Side-chain changes in a minibinder against an EthD domain protein

A surface that mixes oily and charged groups poses an awkward chemical problem. A binder gains by shielding the oily parts from water, but pays for any charge it buries without a partner. The site considered here, on an EthD domain-containing protein from Actinomycetes, sets phenylalanines, methionines and prolines alongside several acidic residues and an arginine. All structures and binding effects described here were computed, not measured.

Target sequence: MFLSAYHFDGDPTTLVPAYDRMQEGFPPDMFDLHACVVTGSGITVYDGCPSRADFERFAVSPEFRSGVAAAGLPQPRIQPLGEVHYAVAGKTVLR

Starting minibinder, 88 residues: MSLKERRKIKREIQKLLKKTQEIMREAGIKDTSFPVKVYKRMLKDPSITARIFYLEIAKKHGGFLNWFDRKLIFFLAIQIKVLVQKLQ

Folding the sequences together gives this model.
Amino acid sequence: MFLSAYHFDGDPTTLVPAYDRMQEGFPPDMFDLHACVVTGSGITVYDGCPSRADFERFAVSPEFRSGVAAAGLPQPRIQPLGEVHYAVAGKTVLR
Amino acid sequence: MSLKERRKIKREIQKLLKKTQEIMREAGIKDTSFPVKVYKRMLKDPSITARIFYLEIAKKHGGFLNWFDRKLIFFLAIQIKVLVQKLQ
């Protein structure tokens, strides 16, 4: 599993509701690892995908860019992170 | 809203539906009618969300759709719903 960060700059009080409206459509169990973090400069969405190649195709896709804009989010700064070695949330091990 | 503006929005929705169908065909799905069927329901029922549009396709065809295809279809569903809301 390859992890990336999508950094949305702006006011979190605006960004969080826009993210929530977009994320409402994601069933949590259909996707790999996913977290939305409120930061000092906006929000950062961490998203896992099956491979680096899948990330690279998705990150440049027009469908992603247009969908983000339609949801009312700015275009993110996109940061590849790397392969997930180990992850856990609460008492659940995430892989 | 004018009839001309409504026609323009519907043409844009048709482009997005066509892109969804192209993803499905490339994944090996023979019957690509389902996105249009859900869109027609969405026009009549405002409670049908982008999530419902995506989930109905993914549940019906999920065995053919990889992670990348599912992600693209979901982001197309967001765009379709936003445009449908303008018609309502």

The starting design met the target mainly through its fourth helix, while its third helix lay against the target stretch from E24 to M30. It served as the first lead, and each mutant was made from and compared with the current lead, the best design up to that point.

The first mutant combined L55M and W67F. Binder L55, in helix 3, had rested on target P27, while W67, in helix 4, had covered target C49, P50, D54 and F58. On this prediction, the pair would make binding weaker, and it was dropped. Methionine still touched P27, but phenylalanine no longer reached F58. The smaller ring was a plausible cause, although neither change was tested alone.

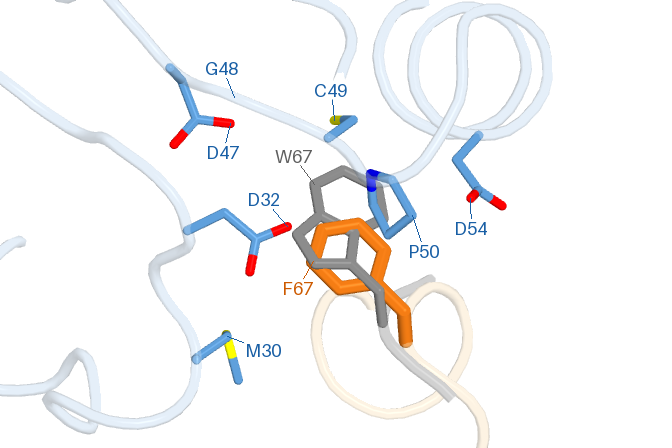
W67F beside target C49, P50 and D54, with the old side chain in gray, the new one in orange and target residues in blue. Only one of the repeated predictions is pictured each time, with dashes for its possible hydrogen bonds; some don't hold up in repeat predictions, and the text doesn't count them.

R70V and L76K both altered helix 4, where R70 had grazed target M30 and L76 had leaned on target E63. Predicted affinity was greatly diminished versus the current lead, which stayed in place. Valine settled against M30 and lysine formed a salt bridge with E63, but binder Q79 lost its hydrogen bond to the E63 backbone. The new charge pair may not have repaid that loss and the cost of stripping water from lysine.

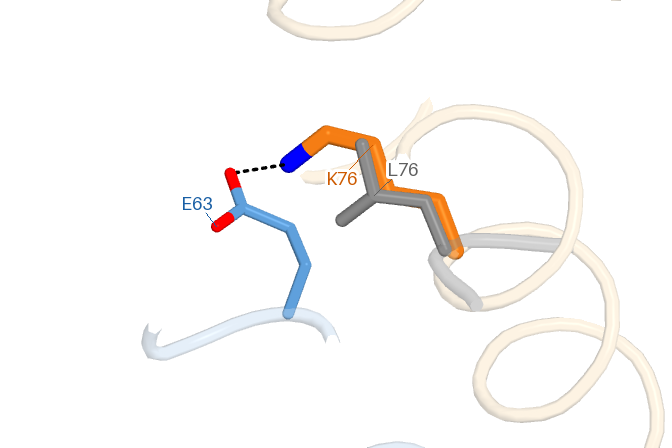
L76K next to target E63.

Another mutant paired W67F with L76H, replacing the tryptophan over the target patch around P50 and the leucine against target E63. With both in place, modelled binding fell sharply, and neither was kept. The mutant could not be placed reliably on the target, so there were no contacts to explain the loss.

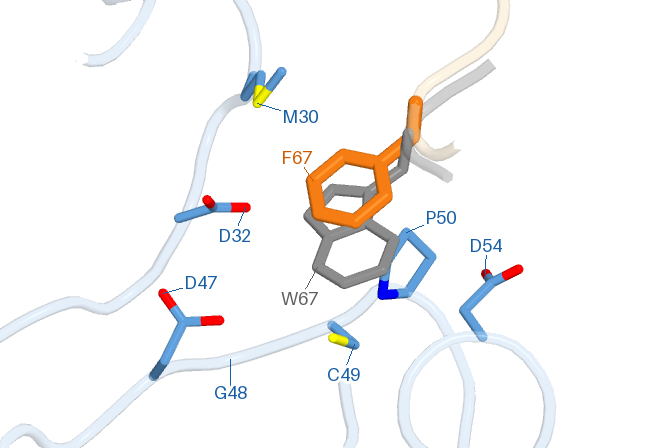
W67F with target residues including D47, C49, P50 and D54.

F68L and K71R came together in helix 4. F68 had lain against target R57 and F58, while K71 had touched F58 and formed a salt bridge with target D47. These changes in the binder were predicted to strengthen binding, and the mutant became the current lead. Leucine kept the partners of the old ring. Arginine kept those of lysine and also reached target M30 and F31. Its broad, flat guanidinium group may have suited a spot where an acid adjoins oily side chains, but the gain belonged to the pair.

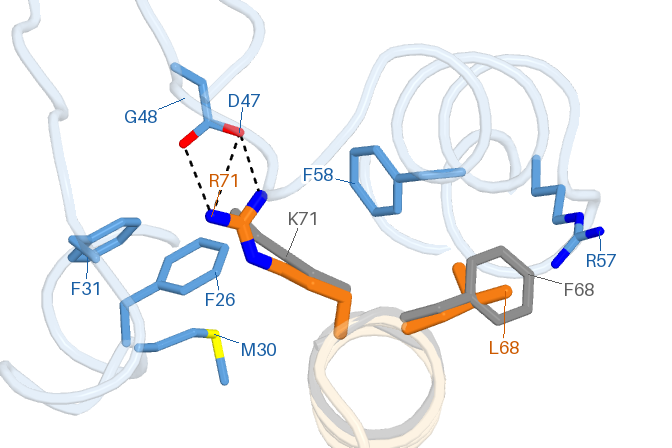
K71R and F68L among target M30, F31, D47, R57 and F58.

Y54F removed a hydroxyl from the helix 3 ring lying on target P27 and M30, and L76Y put an aromatic ring where leucine had met target E63. Per the model, the pair probably impaired recognition severely, so the lead stood. F54 kept both neighbours and Y76 hydrogen-bonded to E63, yet binder R71 and F74 both lost touch with M30. The bulkier residue at 76 may have nudged helix 4, though the missing hydroxyl could also have mattered.

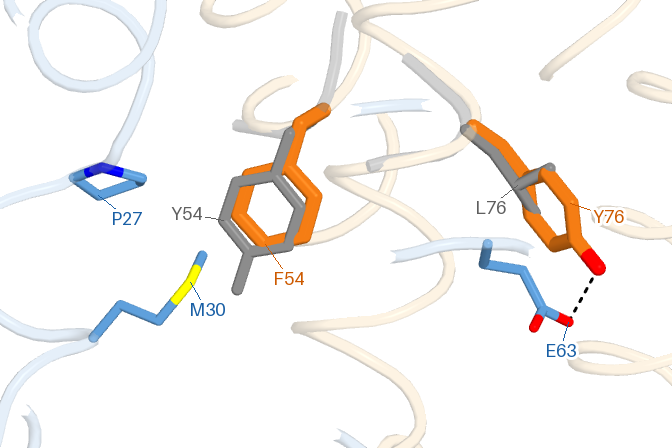
Y54F and L76Y with target P27, M30 and E63.

R51Y and Y54H changed helix 3, where R51 then touched target G25 and P28, and Y54 touched target P27 and M30. On this prediction, they would make binding no different, and they were not adopted. Y51 lay along target G25, F26 and P27, while H54 held only M30. One ring may have made up for what the other gave up at P27.

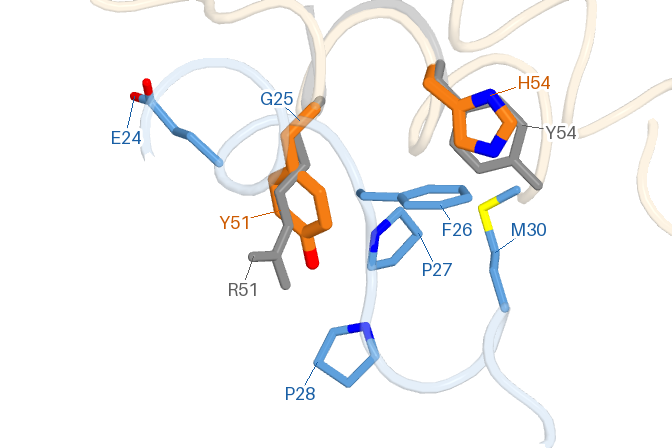
R51Y and Y54H along target E24 to P28 and M30.

R71G removed the side chain that paired with target D47 and touched M30, F31 and F58. Alongside it, F75K put a charge in place of the ring nestled among target M22, F26, F58, F64 and G67. Computed affinity dropped far below that of the current lead, and the mutant was discarded. No trustworthy bound arrangement emerged. On general grounds, glycine could have destabilized helix 4, and lysine would have been a poor match for such oily surroundings.

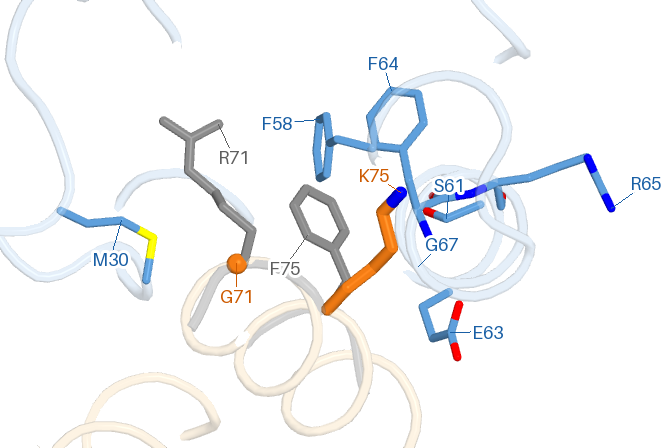
F75K and R71G laid onto the earlier design's pose, near target M30, F58, E63, F64 and G67.

L68S and Q79R lay three turns apart on helix 4. L68 had contacted target R57 and F58, while Q79 had hydrogen-bonded to the target E63 backbone and rested on S66 and G67. With these changes, predicted binding fell steeply, and the lead was unchanged. Binder S68, N66 and D69 all made polar contacts with R57, but serine missed F58. R79 touched target S66 and A70 without the backbone bond. Polar contacts must compete with water, and these apparently did not make up for what was lost.

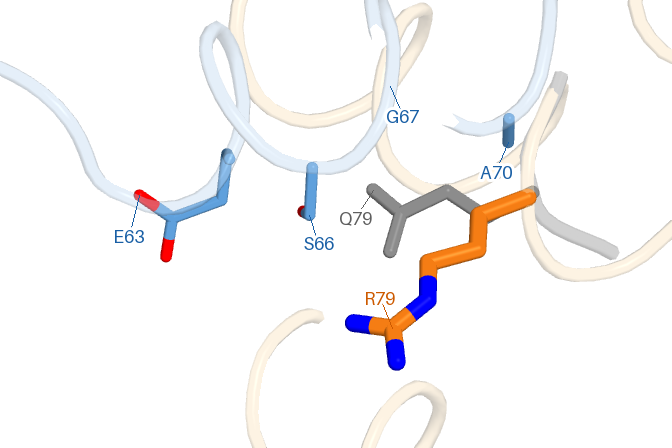
Q79R near target E63, S66, G67 and A70.

L76H was then made alone, at the leucine bordering target E63. This change in the binder was predicted to weaken binding greatly, and it was rejected. Histidine still touched E63, but binder Q79 lost its backbone hydrogen bond, as it had in the mutant carrying L76K. Leucine thus seemed to support the local fit more than its modest contact suggested.

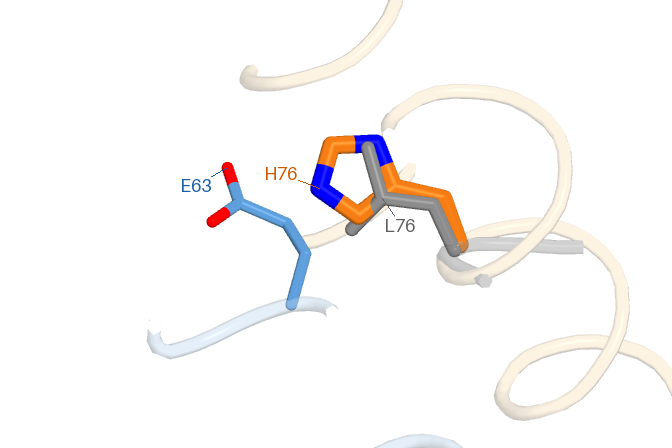
L76H beside target E63.

L76Y was next combined with Q79T, replacing the leucine against target E63 and the glutamine bonded to that residue's backbone. Per the model, this probably impaired recognition, and the lead stayed. Y76 touched E63, while T79 hydrogen-bonded to target S66 and the backbone of S66 and G67, and reached A70. Those bonds may have been poor substitutes for the original, or may have been outweighed by the loss of leucine.

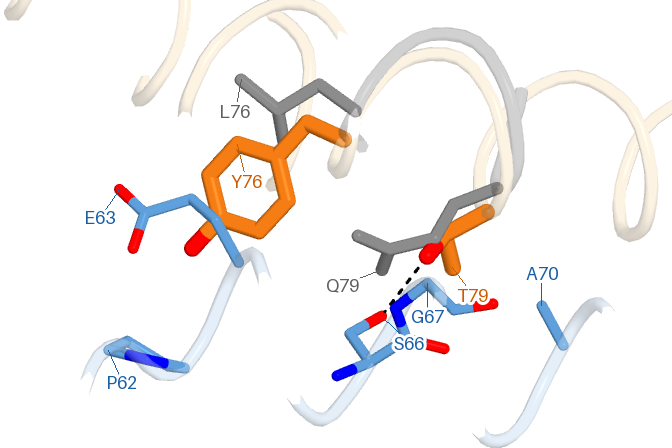
Q79T and L76Y with target E63, S66, G67 and A70.

K8R and K19R exchanged two lysines in helix 1, neither of which had made lasting contact with the target. On this prediction, the pair would make binding stronger, and both changes joined F68L and K71R in the current lead. R8 remained out of contact, but R19 lay against target E63 and formed a salt bridge with it. Arginine's longer reach probably engaged the acid while leaving binder L76 in place, although a contribution from K8R could not be excluded.

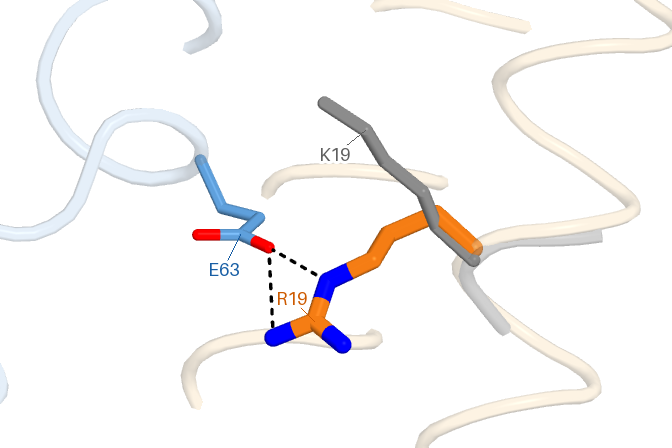
K19R and target E63.

F74V shrank a helix 4 residue whose ring, in the current lead, touched only target G25. Predicted affinity improved, and the change was carried forward. Despite its size, valine contacted target F26 and M30 as well as G25. A compact, branched side chain probably fitted this stretch more closely than the large, rigid ring had.

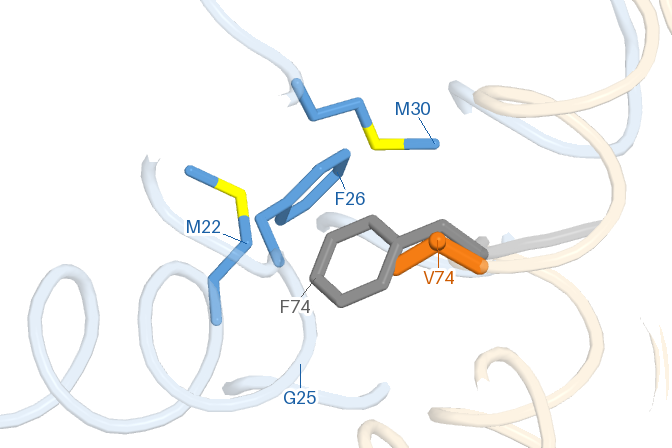
F74V among target M22, G25, F26 and M30.

L55W enlarged the residue on target P27, and W67Q put an amide in place of the ring spanning target C49, P50, D54 and F58. With the pair in place, modelled binding fell, so it was set aside. W55 found no stable partner. Q67 hydrogen-bonded to the target M30 backbone but kept only P50 of its former neighbours, and binder V74 slipped off M30. Lost nonpolar contact at either changed position could have accounted for the decline.

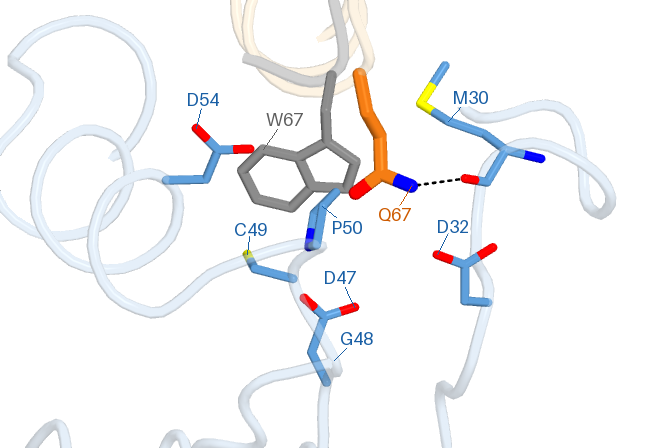
W67Q near target M30, C49, P50 and D54.

A50F and R51A changed adjacent residues in helix 3. A50 had only brushed target G25, whereas R51 now lay along target E24, G25 and P27 and hydrogen-bonded to the backbone of E24 and F26. The two changes were predicted to weaken binding and were not kept. F50 made no consistent contact, and A51 retained only G25. Bulk added at 50 apparently could not replace reach removed from 51.

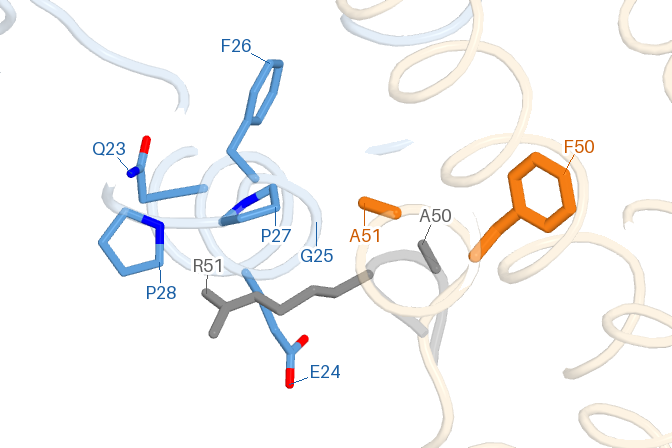
R51A and A50F along target Q23 to P28.

L55I moved the branch point of the binder side chain resting on target P27. Per the model, it probably left recognition intact, and the lead kept leucine. Isoleucine still met P27, while binder R51 gained contact with target F26 and binder R70 lost target M30. Either isomer seemed able to cover the proline ring.

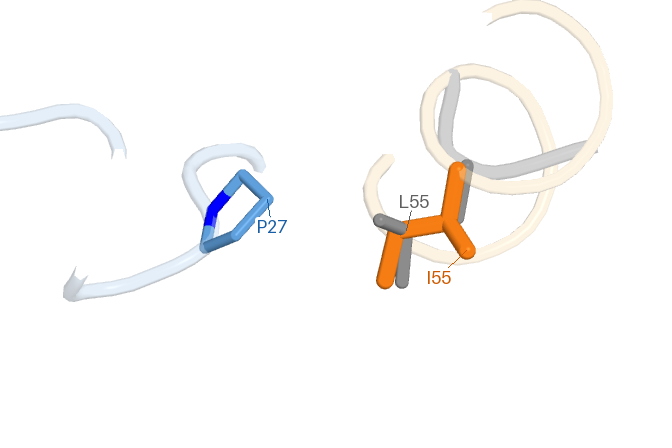
L55I beside target P27.

Y54V shortened the residue lying across target P27 and M30, and Q79R replaced the glutamine bonded to the target E63 backbone. On this prediction, the pair would make binding weaker, and the lead remained. Valine reached only P27, and arginine rested on target S66 and G67 without the hydrogen bond. Both mutants carrying Q79R had lost that bond, which suggested that it mattered, though each included a second change.

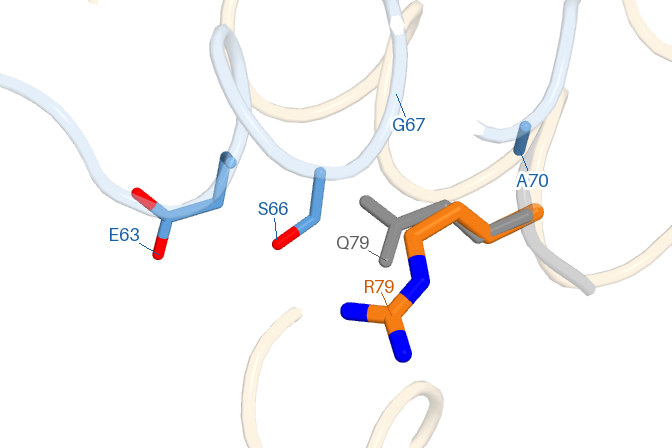
Q79R with target E63, S66, G67 and A70.

L68K introduced a charge where leucine had contacted target R57 and F58. Computed affinity was about that of the current lead, so the change was not adopted. Lysine kept both contacts, presumably through its hydrocarbon stem. Binder R71 lost its salt bridge with target D47 but gained target F26, and binder L72 reached target F58 and S61. These shifts may have balanced out.

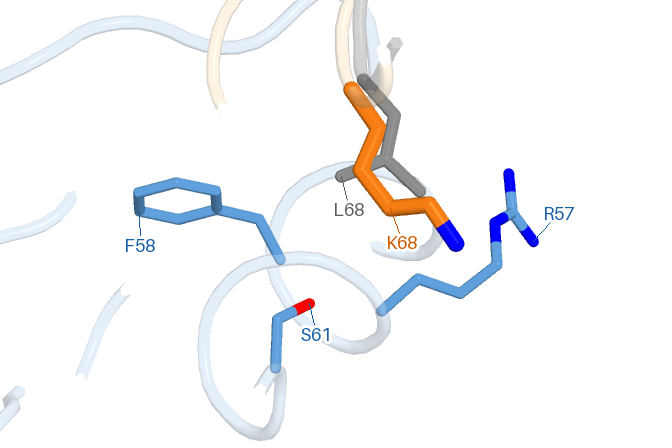
L68K near target R57, F58 and S61.

R7K altered a helix 1 residue that had no persistent contact with the target. With it in place, predicted binding stayed level, and the lead kept arginine. Lysine made no regular contact either, so a swap that preserved charge away from the interface probably had little to disturb.

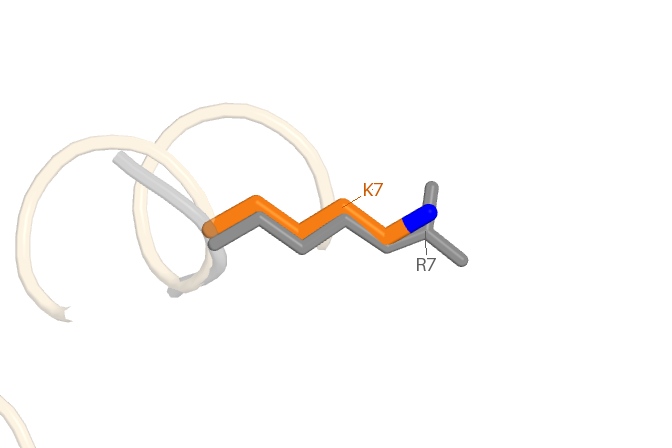
R7K, with no target residue near enough to be drawn.

R51K replaced the arginine that ran along target E24, G25 and P27 and bonded to the backbone of E24 and F26. This change in the binder was predicted to leave binding much as it was, and it was not taken up. Lysine lacked the hydrogen bonds but lay against the whole stretch from E24 to P27. Together with the tyrosine and alanine mutants, this suggested that covering the surface mattered more here than bonding to it.

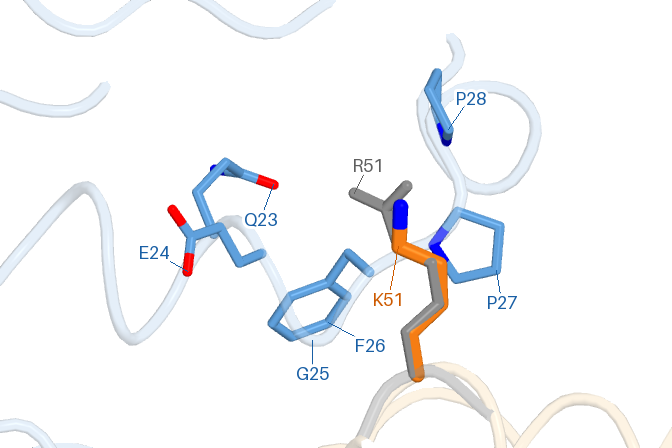
R51K along target Q23 to P28.

The best design of the series carried K8R, K19R, F68L, K71R and F74V. It was predicted to bind far better than the starting design, and its interface was modelled with confidence.

Final sequence: MSLKERRRIKREIQKLLKRTQEIMREAGIKDTSFPVKVYKRMLKDPSITARIFYLEIAKKHGGFLNWLDRRLIVFLAIQIKVLVQKLQ

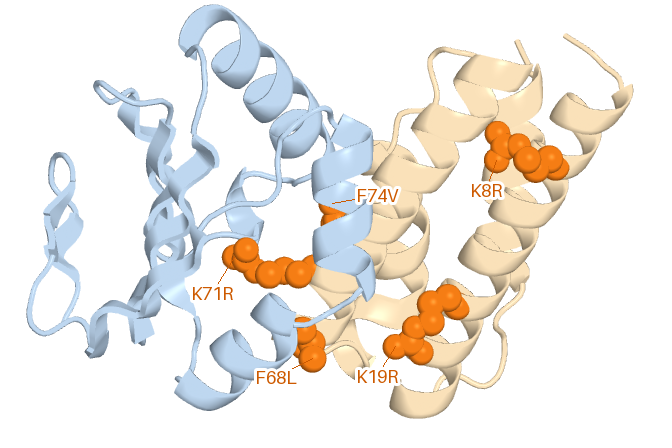
The whole final complex, with the target in pale blue, the binder in pale orange and the side chains that differ from the start as orange spheres.

Overall, the predictions favored a largely nonpolar face on binder helix 4. F75 sat among target M22, F26, F58 and F64, and the broad ring of W67 spanned the patch around target P50. Every mutant that replaced either fared worse, though always with a second change. Position 74 did better with compact valine than with phenylalanine, position 76 favored leucine, and position 68 accepted side chains long enough to reach target F58. Binder L72, I78 and V82 extended this face but were never varied.

Among polar residues, the predictions favored glutamine at 79 against the target E63 backbone, arginine at 19 against the E63 side chain, and arginine at 71 by target D47 and F58, each arginine having arrived as half of a pair. On helix 3 they favored a long or large side chain at 51, a ring at 54 to reach target M30, and leucine or isoleucine at 55 over target P27. They argued against lysine, histidine or tyrosine at 76, against removing the side chain at 71 while charging 75, and against trading close nonpolar contact for extra hydrogen bonds or salt bridges.